Side-chain swaps in a nanobody against a Paracoccus BLUF domain protein

The target, a BLUF domain-containing protein from Paracoccus: MYLRPNGQSARRDRQMNTQAGTLRASTAGQLVSVLYRSHALLSRDAFEASGAPAQFAANNRLRGITGYLHIEDGMFYQHLEGEAGAIGPLWNAIAADPRHRDVTEIGGGAIATRRFDRWAMGYNASDHRSLFDWTARSGLSLKGRHYAQVLTAFLEYASAGARVPA

The starting nanobody: QVQLQESGGGLVQPGGSLRLSCAASGRSISNYAMSWFRQAPGKEREFVAVALRGGRLTFYADSVQGRFTVSRDDAKNTVYLQMNSLKPEDTAVYYCAIAILEPGGDLYDYWGQGTQVTVSS

Predicted structure:
Amino acid sequence: MYLRPNGQSARRDRQMNTQAGTLRASTAGQLVSVLYRSHALLSRDAFEASGAPAQFAANNRLRGITGYLHIEDGMFYQHLEGEAGAIGPLWNAIAADPRHRDVTEIGGGAIATRRFDRWAMGYNASDHRSLFDWTARSGLSLKGRHYAQVLTAFLEYASAGARVPA
Amino acid sequence: QVQLQESGGGLVQPGGSLRLSCAASGRSISNYAMSWFRQAPGKEREFVAVALRGGRLTFYADSVQGRFTVSRDDAKNTVYLQMNSLKPEDTAVYYCAIAILEPGGDLYDYWGQGTQVTVSS
């Protein structure tokens, strides 16, 4: 489960530094991306019904995170973008989330610009933009040293049909 | 429920190198991102580097990219910061931090006491 949105209102700066073992600090840093896959433990319909998309979007907006989630054939594929200091906590939340298992990072690194700036959390509304169909028509392979690049290109293609959580 | 202790700071000349260590106790760090921050006198504490779990993905602040390397040894419950080509602007107290995504918590819940790094001629 994602961290709760930062619901703490603005606090006095001195108090932030001395709060009970917890400090707020600037997460400003290099813009980065993380790309992962995982085995989904619920369907897209169940995922929507759980309220997770809206919660993820709200949390991501508060932390300056953008991205896109593709759900196909029992798999999650997600590209996330944000400042380096904010990505660590998000990654911990993703790794601990009980809605999937076998979370596997595929790629990541510094980026000059965001690819999914339009969404705090977009996701596919249907299965008609299929990863397998797209790779077959494109002649591209998800096996090999360019896997992260190929998957990222697909996610950009797929995001044209994205649903924005309510 | 986790304690973090930094070590390895000191005085170094510009262009020199230091390696910081952050030993964790009370909890295994293996499933958590580990970050380094720093705070110079009169300035806000700022992000330096993060090592995601497993250590394969690492990210850096622009000001240290290419000079600093974060790494981790989960078997020793320790995270490291190798600092090369040090500049006077790197002078600060360096802190490690861990994000244990507790409900109601901030992005980074636990911090070490810090270790001073001074880069001076």
């Amino acid at each position: 489960m994602y961290l709760r949105p930062n619901g703490q209102s603005a606090r006095r700066d001195r108090q932030m530094n001395t709060q009970a073992g917890t400090l707020r600090a600037s997460t400003a840093g290099q813009l980065v991306s993380v790309l992962y896959r995982s085995h989904a433990l619920l369907s897209r319909d169940a995922f929507e019904a759980s309220g997770a998309p809206a919660q993820f979007a709200a949390n991501n907006r508060l932390r300056g995170i953008t991205g896109y989630l593709h759900i196909e054939d029992g798999m999650f594929y997600q590209h996330l973008e944000g400042e380096a200091g904010a990505i660590g906590p998000l990654w911990n939340a993703i790794a601990a989330d009980p809605r999937h298992r076998d979370v596997t990072e595929i790629g990541g690194g510094a980026i000059a610009t965001r690819r999914f700036d339009r969404w705090a959390m977009g996701y596919n509304a249907s299965d008609h933009r299929s990863l397998f169909d797209w790779t077959a028509r494109s002649g591209l392979s998800l096996k090999g040293r360019h896997y992260a690049q190929v998957l990222t290109a697909f996610l950009e293609y797929a995001s044209a049909g994205a649903r924005v959580p309510a | 429920q986790v304690q973090l202790q930094e070590s390895g700071g000191g005085l170094v000349q510009p262009g020199g190198s230091l390696r910081l260590s952050c030993a964790a106790s009370g909890r295994s760090i293996s499933n958590y991102a580990m970050s380094w921050f720093r705070q110079a006198p009169g300035k806000e504490r700022e992000f330096v580097a993060v090592a995601l779990r497993g250590g394969r993905l690492t990210f850096y602040a622009d000001s240290v990219q290419g000079r600093f390397t974060v790494s981790r040894d989960d078997a020793k419950n320790t995270v490291y910061l190798q600092m090369n080509s040090l500049k006077p602007e790197d002078t600060a107290v360096y802190y490690c931090a861990i994000a244990i995504l507790e409900p109601g918590g901030d992005l980074y819940d636990y911090w070490g006491q810090g270790t001073q790094v001074t880069v001076s001629s």

The nanobody initially covers the target helix spanning Ala84 to Ala95, neighbouring strands bearing Val34 and Glu105, and the loop around Ser26. Both chains are numbered sequentially, without an antibody scheme. All structures and outcomes here are model predictions, so experiments might show different effects on binding.

Swaps are always in the binder, and their contact partners are target residues. Each design is built from and compared with the working design, the best so far.

What does p.Leu52Trp do in CDR2, where leucine rests against target Trp91?

Prediction: The design ranks far lower, with no reliable binding arrangement. Tryptophan's double ring may be too large for the space.

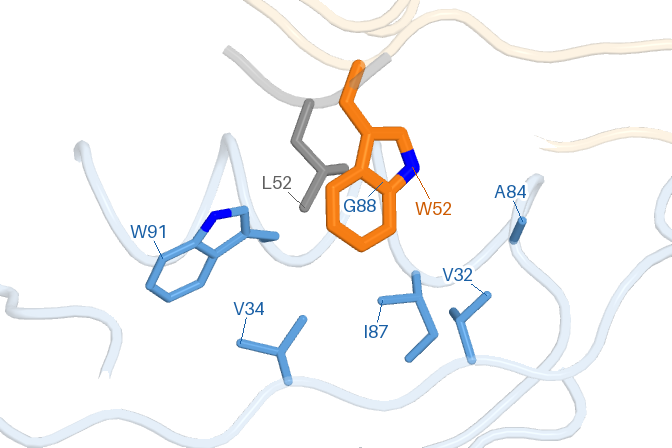
The p.Leu52Trp swap near Val34, Ile87 and Trp91, with the old side chain gray, the new one orange and target residues blue. These views use one predicted model apiece and draw its polar contacts as dashes; the description keeps to bonds found in a majority of the models.

In CDR1, Ala33 touches target Gly88 and hydrogen-bonds to Asn92 through its backbone. How does p.Ala33Met fare?

Prediction: It is expected to hurt badly, and the binder's placement becomes uncertain. So close to the helix, a long side chain probably cannot fit.

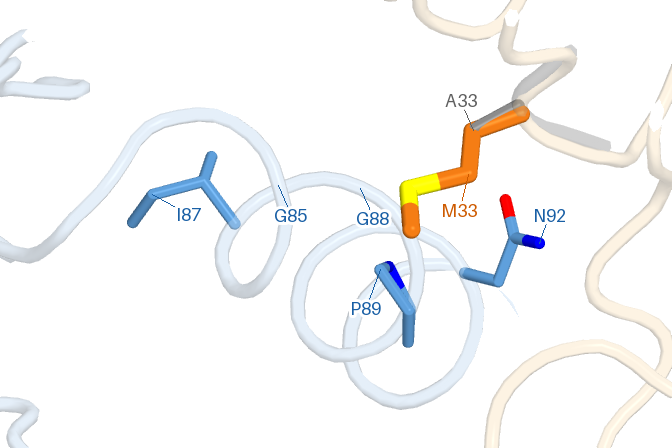
The p.Ala33Met swap, overlaid on the earlier pose, near Gly88 and Asn92.

What about p.Leu52Phe with p.Ala99Leu? Leu52 meets target Trp91, while Ala99 in CDR3 touches Pro89 and makes a backbone hydrogen bond to Asn92.

Prediction: The pair comes out ahead and becomes the working design. The binder shifts, Phe52 reaches Val34, Ile87, Gly88 and Trp91, and Leu99 keeps alanine's contacts. Binder Leu101 gains a backbone hydrogen bond with Pro89. Fuller hydrophobic packing is a plausible cause, though neither swap is tested alone.

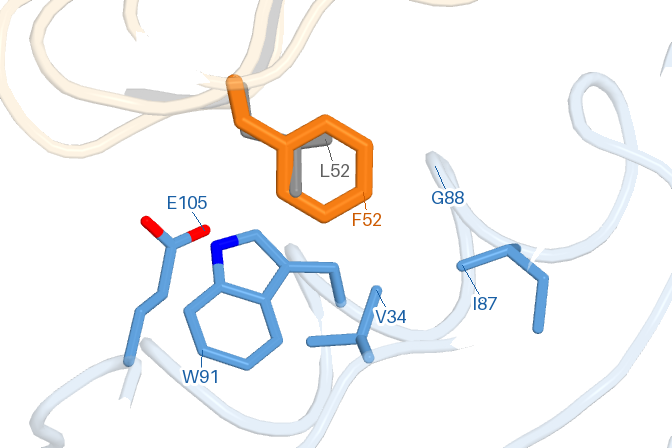
The p.Leu52Phe swap among Val34, Ile87, Gly88 and Trp91.

Leu57 in CDR2 lies against target Gly108, and Leu101 in CDR3 against Arg63, Pro89 and Leu90. What follows from p.Leu57Ser with p.Leu101Phe?

Prediction: The design falls far behind and lacks a dependable pose. Serine offers less nonpolar surface and phenylalanine needs more room, so either could be responsible.

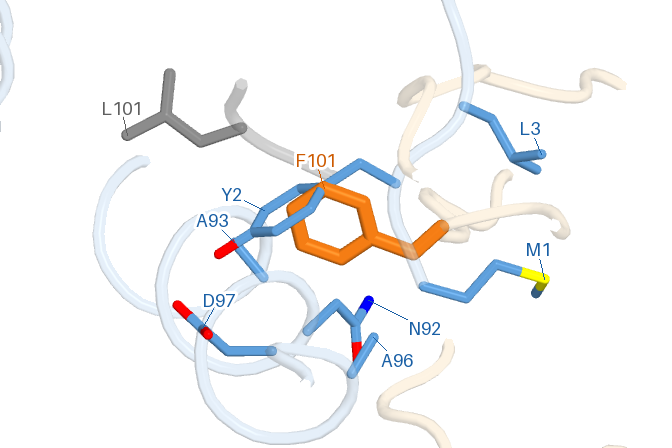
The p.Leu101Phe swap, overlaid on the earlier pose, near Asn92, Ala93 and Ala96.

Suppose p.Leu57Ser, again at the Gly108 contact, is paired with p.Ala33Gln, where the backbone bonds to target Asn92. What then?

Prediction: This is strongly deleterious in the model, which cannot place the binder with confidence. Glutamine may crowd the helix, as suspected for methionine, but Ser57 could also be the cause.

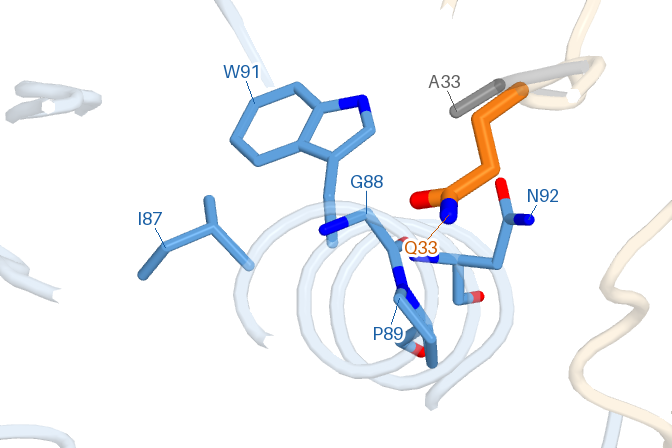
The p.Ala33Gln swap, overlaid on the earlier pose, near Gly88, Trp91 and Asn92.

How does p.Leu57Arg do with p.Gly104Ser? The leucine touches target Gly108, and the CDR3 glycine only grazes Gln55 and Asn59.

Prediction: It ranks much lower, and no convincing complex forms. A charge at 57 or reduced loop flexibility at 104 might account for it.

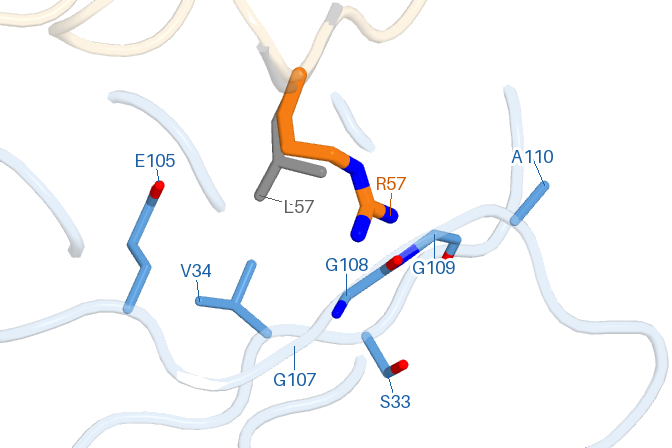
The p.Leu57Arg swap, overlaid on the earlier pose, near Val34, Glu105 and Gly108.

What does p.Leu57Lys alone do at that contact with target Gly108?

Prediction: A large loss is expected, again without a trustworthy pose. Although acidic Glu105 is nearby, this strand surface seems to prefer nonpolar leucine, which would also fit the serine and arginine designs.

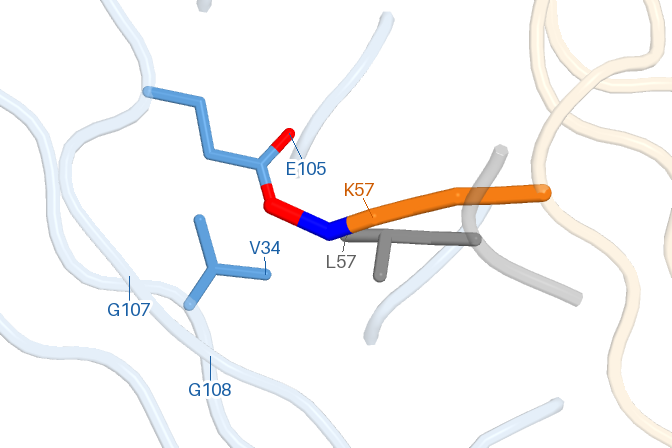
The p.Leu57Lys swap near Val34, Glu105 and Gly108.

Arg53 in CDR2 hydrogen-bonds to the backbone of target Val103, and Leu107 in CDR3 leans on Leu23. What is the effect of p.Arg53Trp with p.Leu107Thr?

Prediction: The design ranks higher, and both swaps are kept. In a shifted pose, Trp53 lies against Trp91, Ala95 and Val103, while Thr107 touches Pro89. The broad ring plausibly suits that nonpolar patch, but its contribution cannot be separated from threonine's.

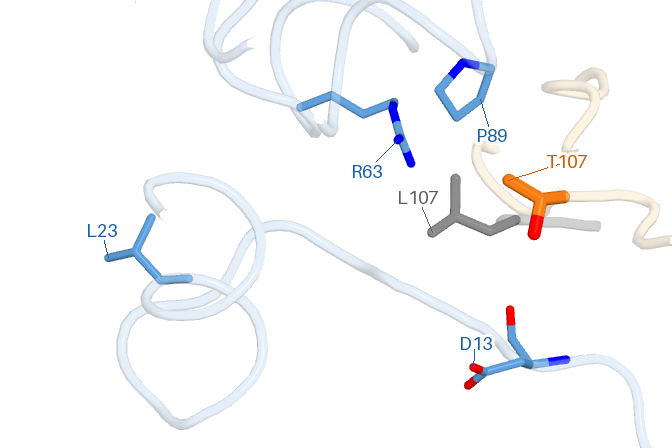
The p.Leu107Thr swap near Leu23, Arg63 and Pro89.

Arg56 in CDR2 forms a salt bridge with target Glu105. What happens with p.Arg56Thr?

Prediction: It comes out behind. Short, uncharged threonine keeps no lasting contact with the target, so the missing salt bridge is the likely reason.

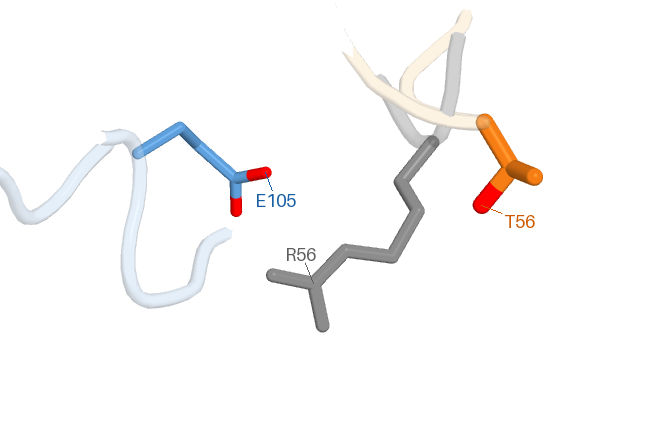
The p.Arg56Thr swap beside Glu105.

How do p.Leu101Val and p.Tyr110Glu fare together? Leu101 sits against target Arg63, Pro89 and Leu90, while Tyr110 in CDR3 has no consistent partner.

Prediction: They are expected to hurt greatly. Glu110 forms a salt bridge with Arg12, but the binder moves and Val101 meets Ala93 and Ala96, losing leucine's packing and backbone bond. Binder Ile100 also loses its helix contacts. These losses probably outweigh the new charge pair.

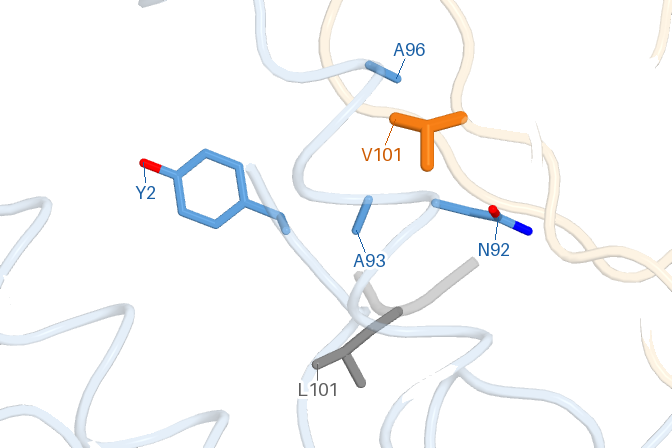
The p.Leu101Val swap near Ala93 and Ala96, with the old binder overlaid on the new pose.

What of p.Arg56Tyr with p.Ile100Lys, where arginine pairs with target Glu105 and the CDR3 isoleucine touches Asn92 and Ala93?

Prediction: The design ranks lower. The pose changes, and Tyr56 finds no stable partner. Lys100 still touches both helix residues but lies near positively charged Arg4. The lost salt bridge, charge repulsion or both may be at work.

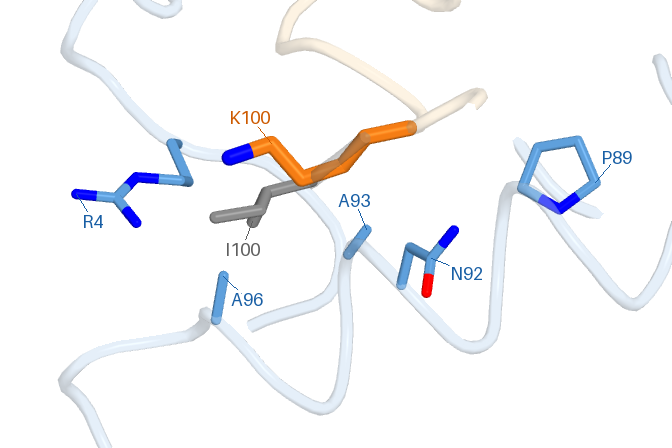
The p.Ile100Lys swap near Arg4, Asn92 and Ala93.

Phe52 nestles among target Val34, Ile87, Gly88 and Trp91. What does p.Phe52Lys do?

Prediction: It is predicted to be highly deleterious, leaving the binding mode unresolved. Burying a charge among these nonpolar residues is probably costly.

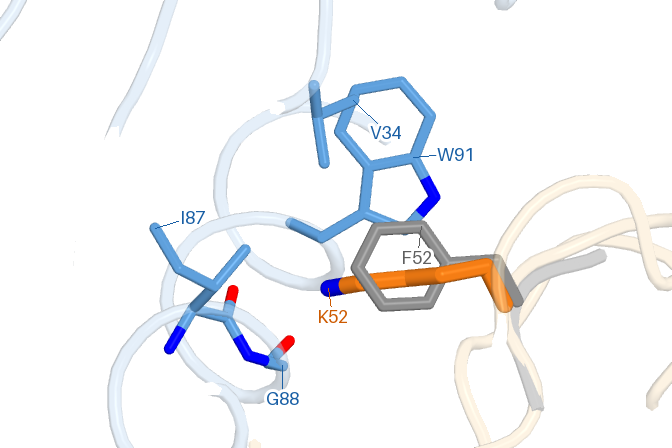
The p.Phe52Lys swap, overlaid on the earlier pose, among Val34, Ile87 and Trp91.

Gly105 in the binder's CDR3 brushes target Asn59, Leu62 and Arg63. How does p.Gly105Trp compare?

Prediction: It comes out far behind. Tryptophan contacts Arg24 and Leu62, but the binder is repositioned, suggesting that the added bulk disturbs the loop's fit.

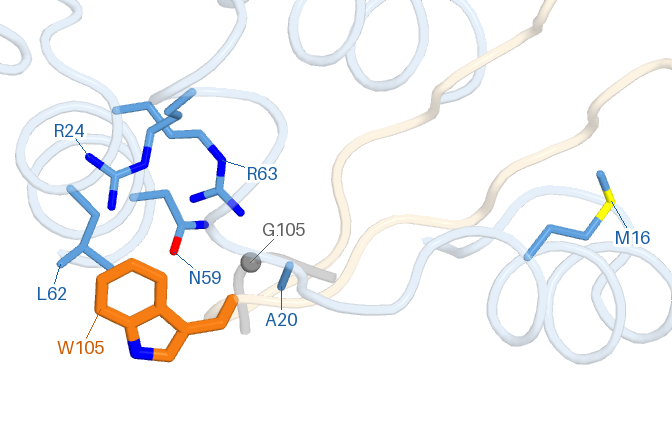
The p.Gly105Trp swap near Arg24, Leu62 and Arg63.

What results from p.Arg56Asn with p.Ile100Ala, at the salt bridge to target Glu105 and the contact with Asn92 and Ala93?

Prediction: The design ranks far lower and has no credible docked arrangement. Removing a charge pair and nonpolar packing together may be too much.

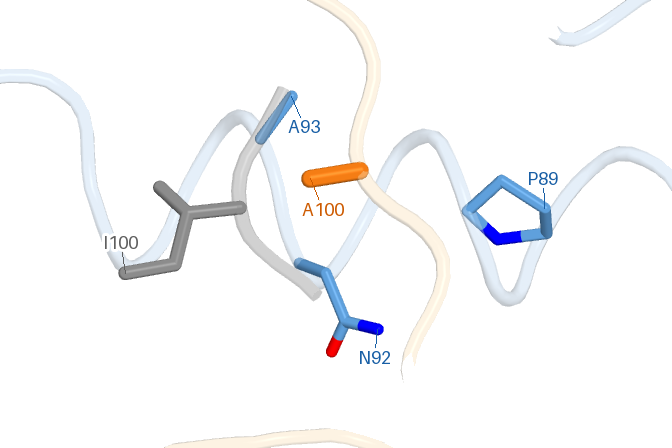
The p.Ile100Ala swap near Pro89, Asn92 and Ala93.

Tyr32 in CDR1 skims target Asn92, and Phe52 occupies the patch between Val34 and Trp91. How do p.Tyr32Glu and p.Phe52Tyr fare?

Prediction: The pair is expected to hurt severely, with the pose left in doubt. Tyrosine's hydroxyl may be unwelcome in the nonpolar patch, though the new charge at 32 could matter as much.

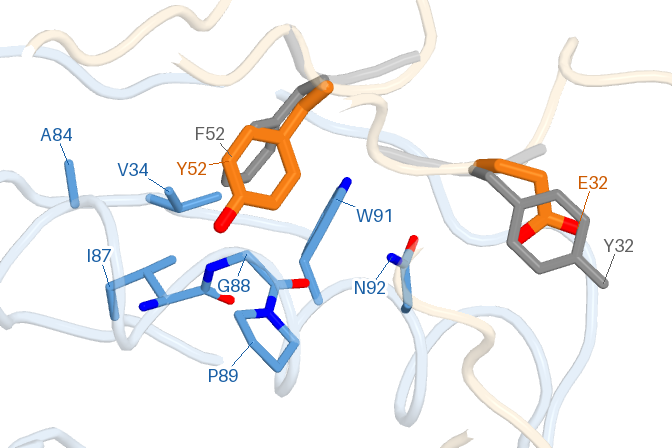
The p.Phe52Tyr and p.Tyr32Glu swaps, overlaid on the earlier pose, near Val34, Trp91 and Asn92.

At the base of CDR3, Ile98 makes only glancing contact with target Asn92. What does p.Ile98Thr do?

Prediction: It ranks much lower, even though threonine hydrogen-bonds to Asn92. The contacts do not explain this; perhaps isoleucine supports the loop's shape.

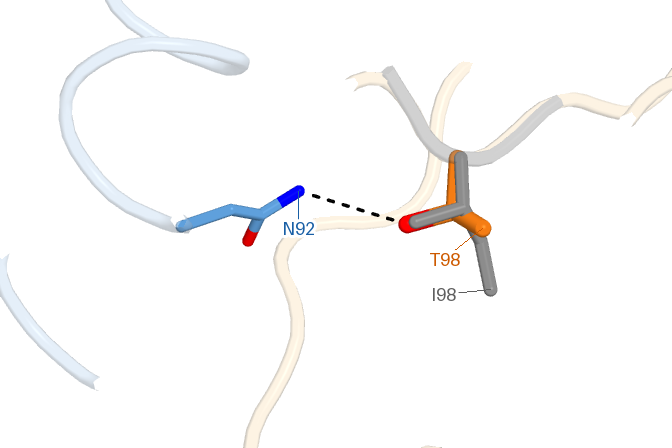
The p.Ile98Thr swap beside Asn92, with the old binder overlaid on the new pose.

The binder's Tyr108, in CDR3, rests on target Arg4. What is the effect of p.Tyr108Leu?

Prediction: It is predicted to be beneficial and joins the working design. Leucine lies against Arg11 instead, and binder Gly104 loses its backbone hydrogen bond to Asn59. These changes offer no clear reason for the gain.

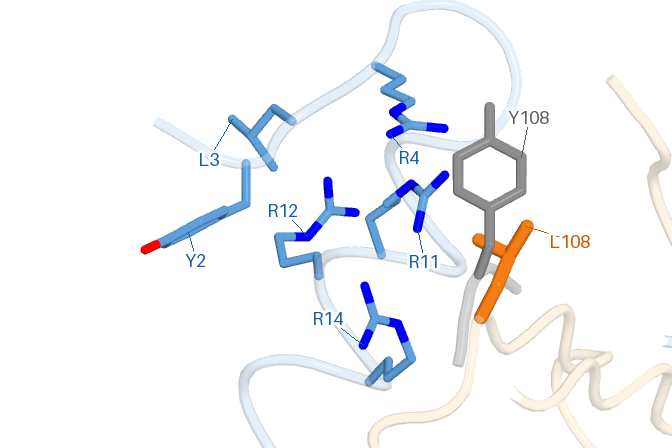
The p.Tyr108Leu swap near Arg4 and Arg11.

Next door, Asp109 lightly touches target Arg14 and Thr18. How does p.Asp109Ser fare?

Prediction: It comes out ahead and is retained. Ser109 and binder Thr107 form backbone hydrogen bonds with the backbones of Gln19 and Gly21, respectively, although binder Glu102 loses a salt bridge with Arg11. A small, neutral residue may let CDR3 line up with this target strand.

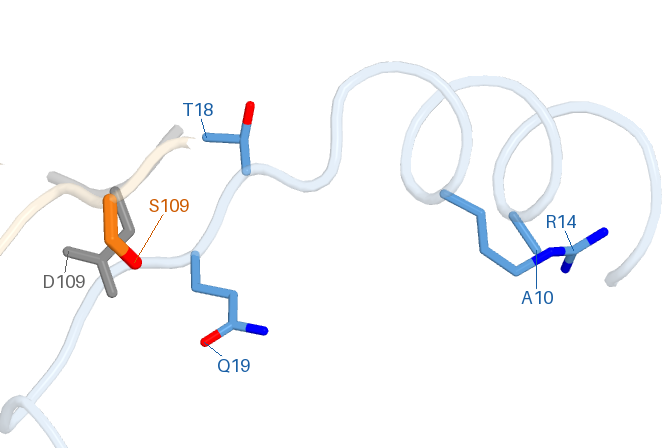
The p.Asp109Ser swap near Arg14, Thr18 and Gln19.

The best design overall carries p.Leu52Phe, p.Arg53Trp, p.Ala99Leu, p.Leu107Thr, p.Tyr108Leu and p.Asp109Ser. It ranks far higher than the start, and its interface is predicted with confidence.

Its sequence: QVQLQESGGGLVQPGGSLRLSCAASGRSISNYAMSWFRQAPGKEREFVAVAFWGGRLTFYADSVQGRFTVSRDDAKNTVYLQMNSLKPEDTAVYYCAILILEPGGDTLSYWGQGTQVTVSS

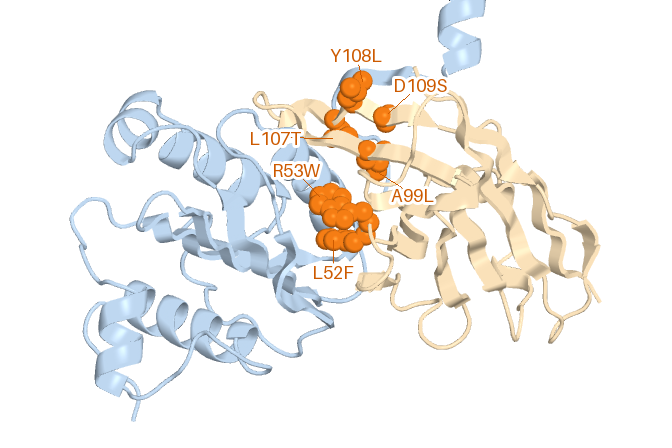
The whole final complex, with the target pale blue, the binder pale orange and side chains that differ from the start as orange spheres.

For this target, the predictions favor nonpolar cover around the Trp91 helix and adjacent strands: binder Phe52, Trp53, Leu57 and Phe59 on one side, and Leu99, Ile100 and Leu101 on the other. Several of these are supported only by paired swaps, and Phe59 only by its contacts. At the edges, they favor Arg56 opposite target Glu105, Leu108, and a small, neutral Ser109 pairing its backbone with target Gln19. The unaltered framework residues Phe37, Arg45 and Phe47 hold the target's Ser26 loop.

The predictions also favor keeping binder Ala33 and Gly105 small and leaving Ile98 in place. They argue against lysine at 52 or 57, tryptophan at 52, and giving up nonpolar side chains merely to gain a hydrogen bond or salt bridge.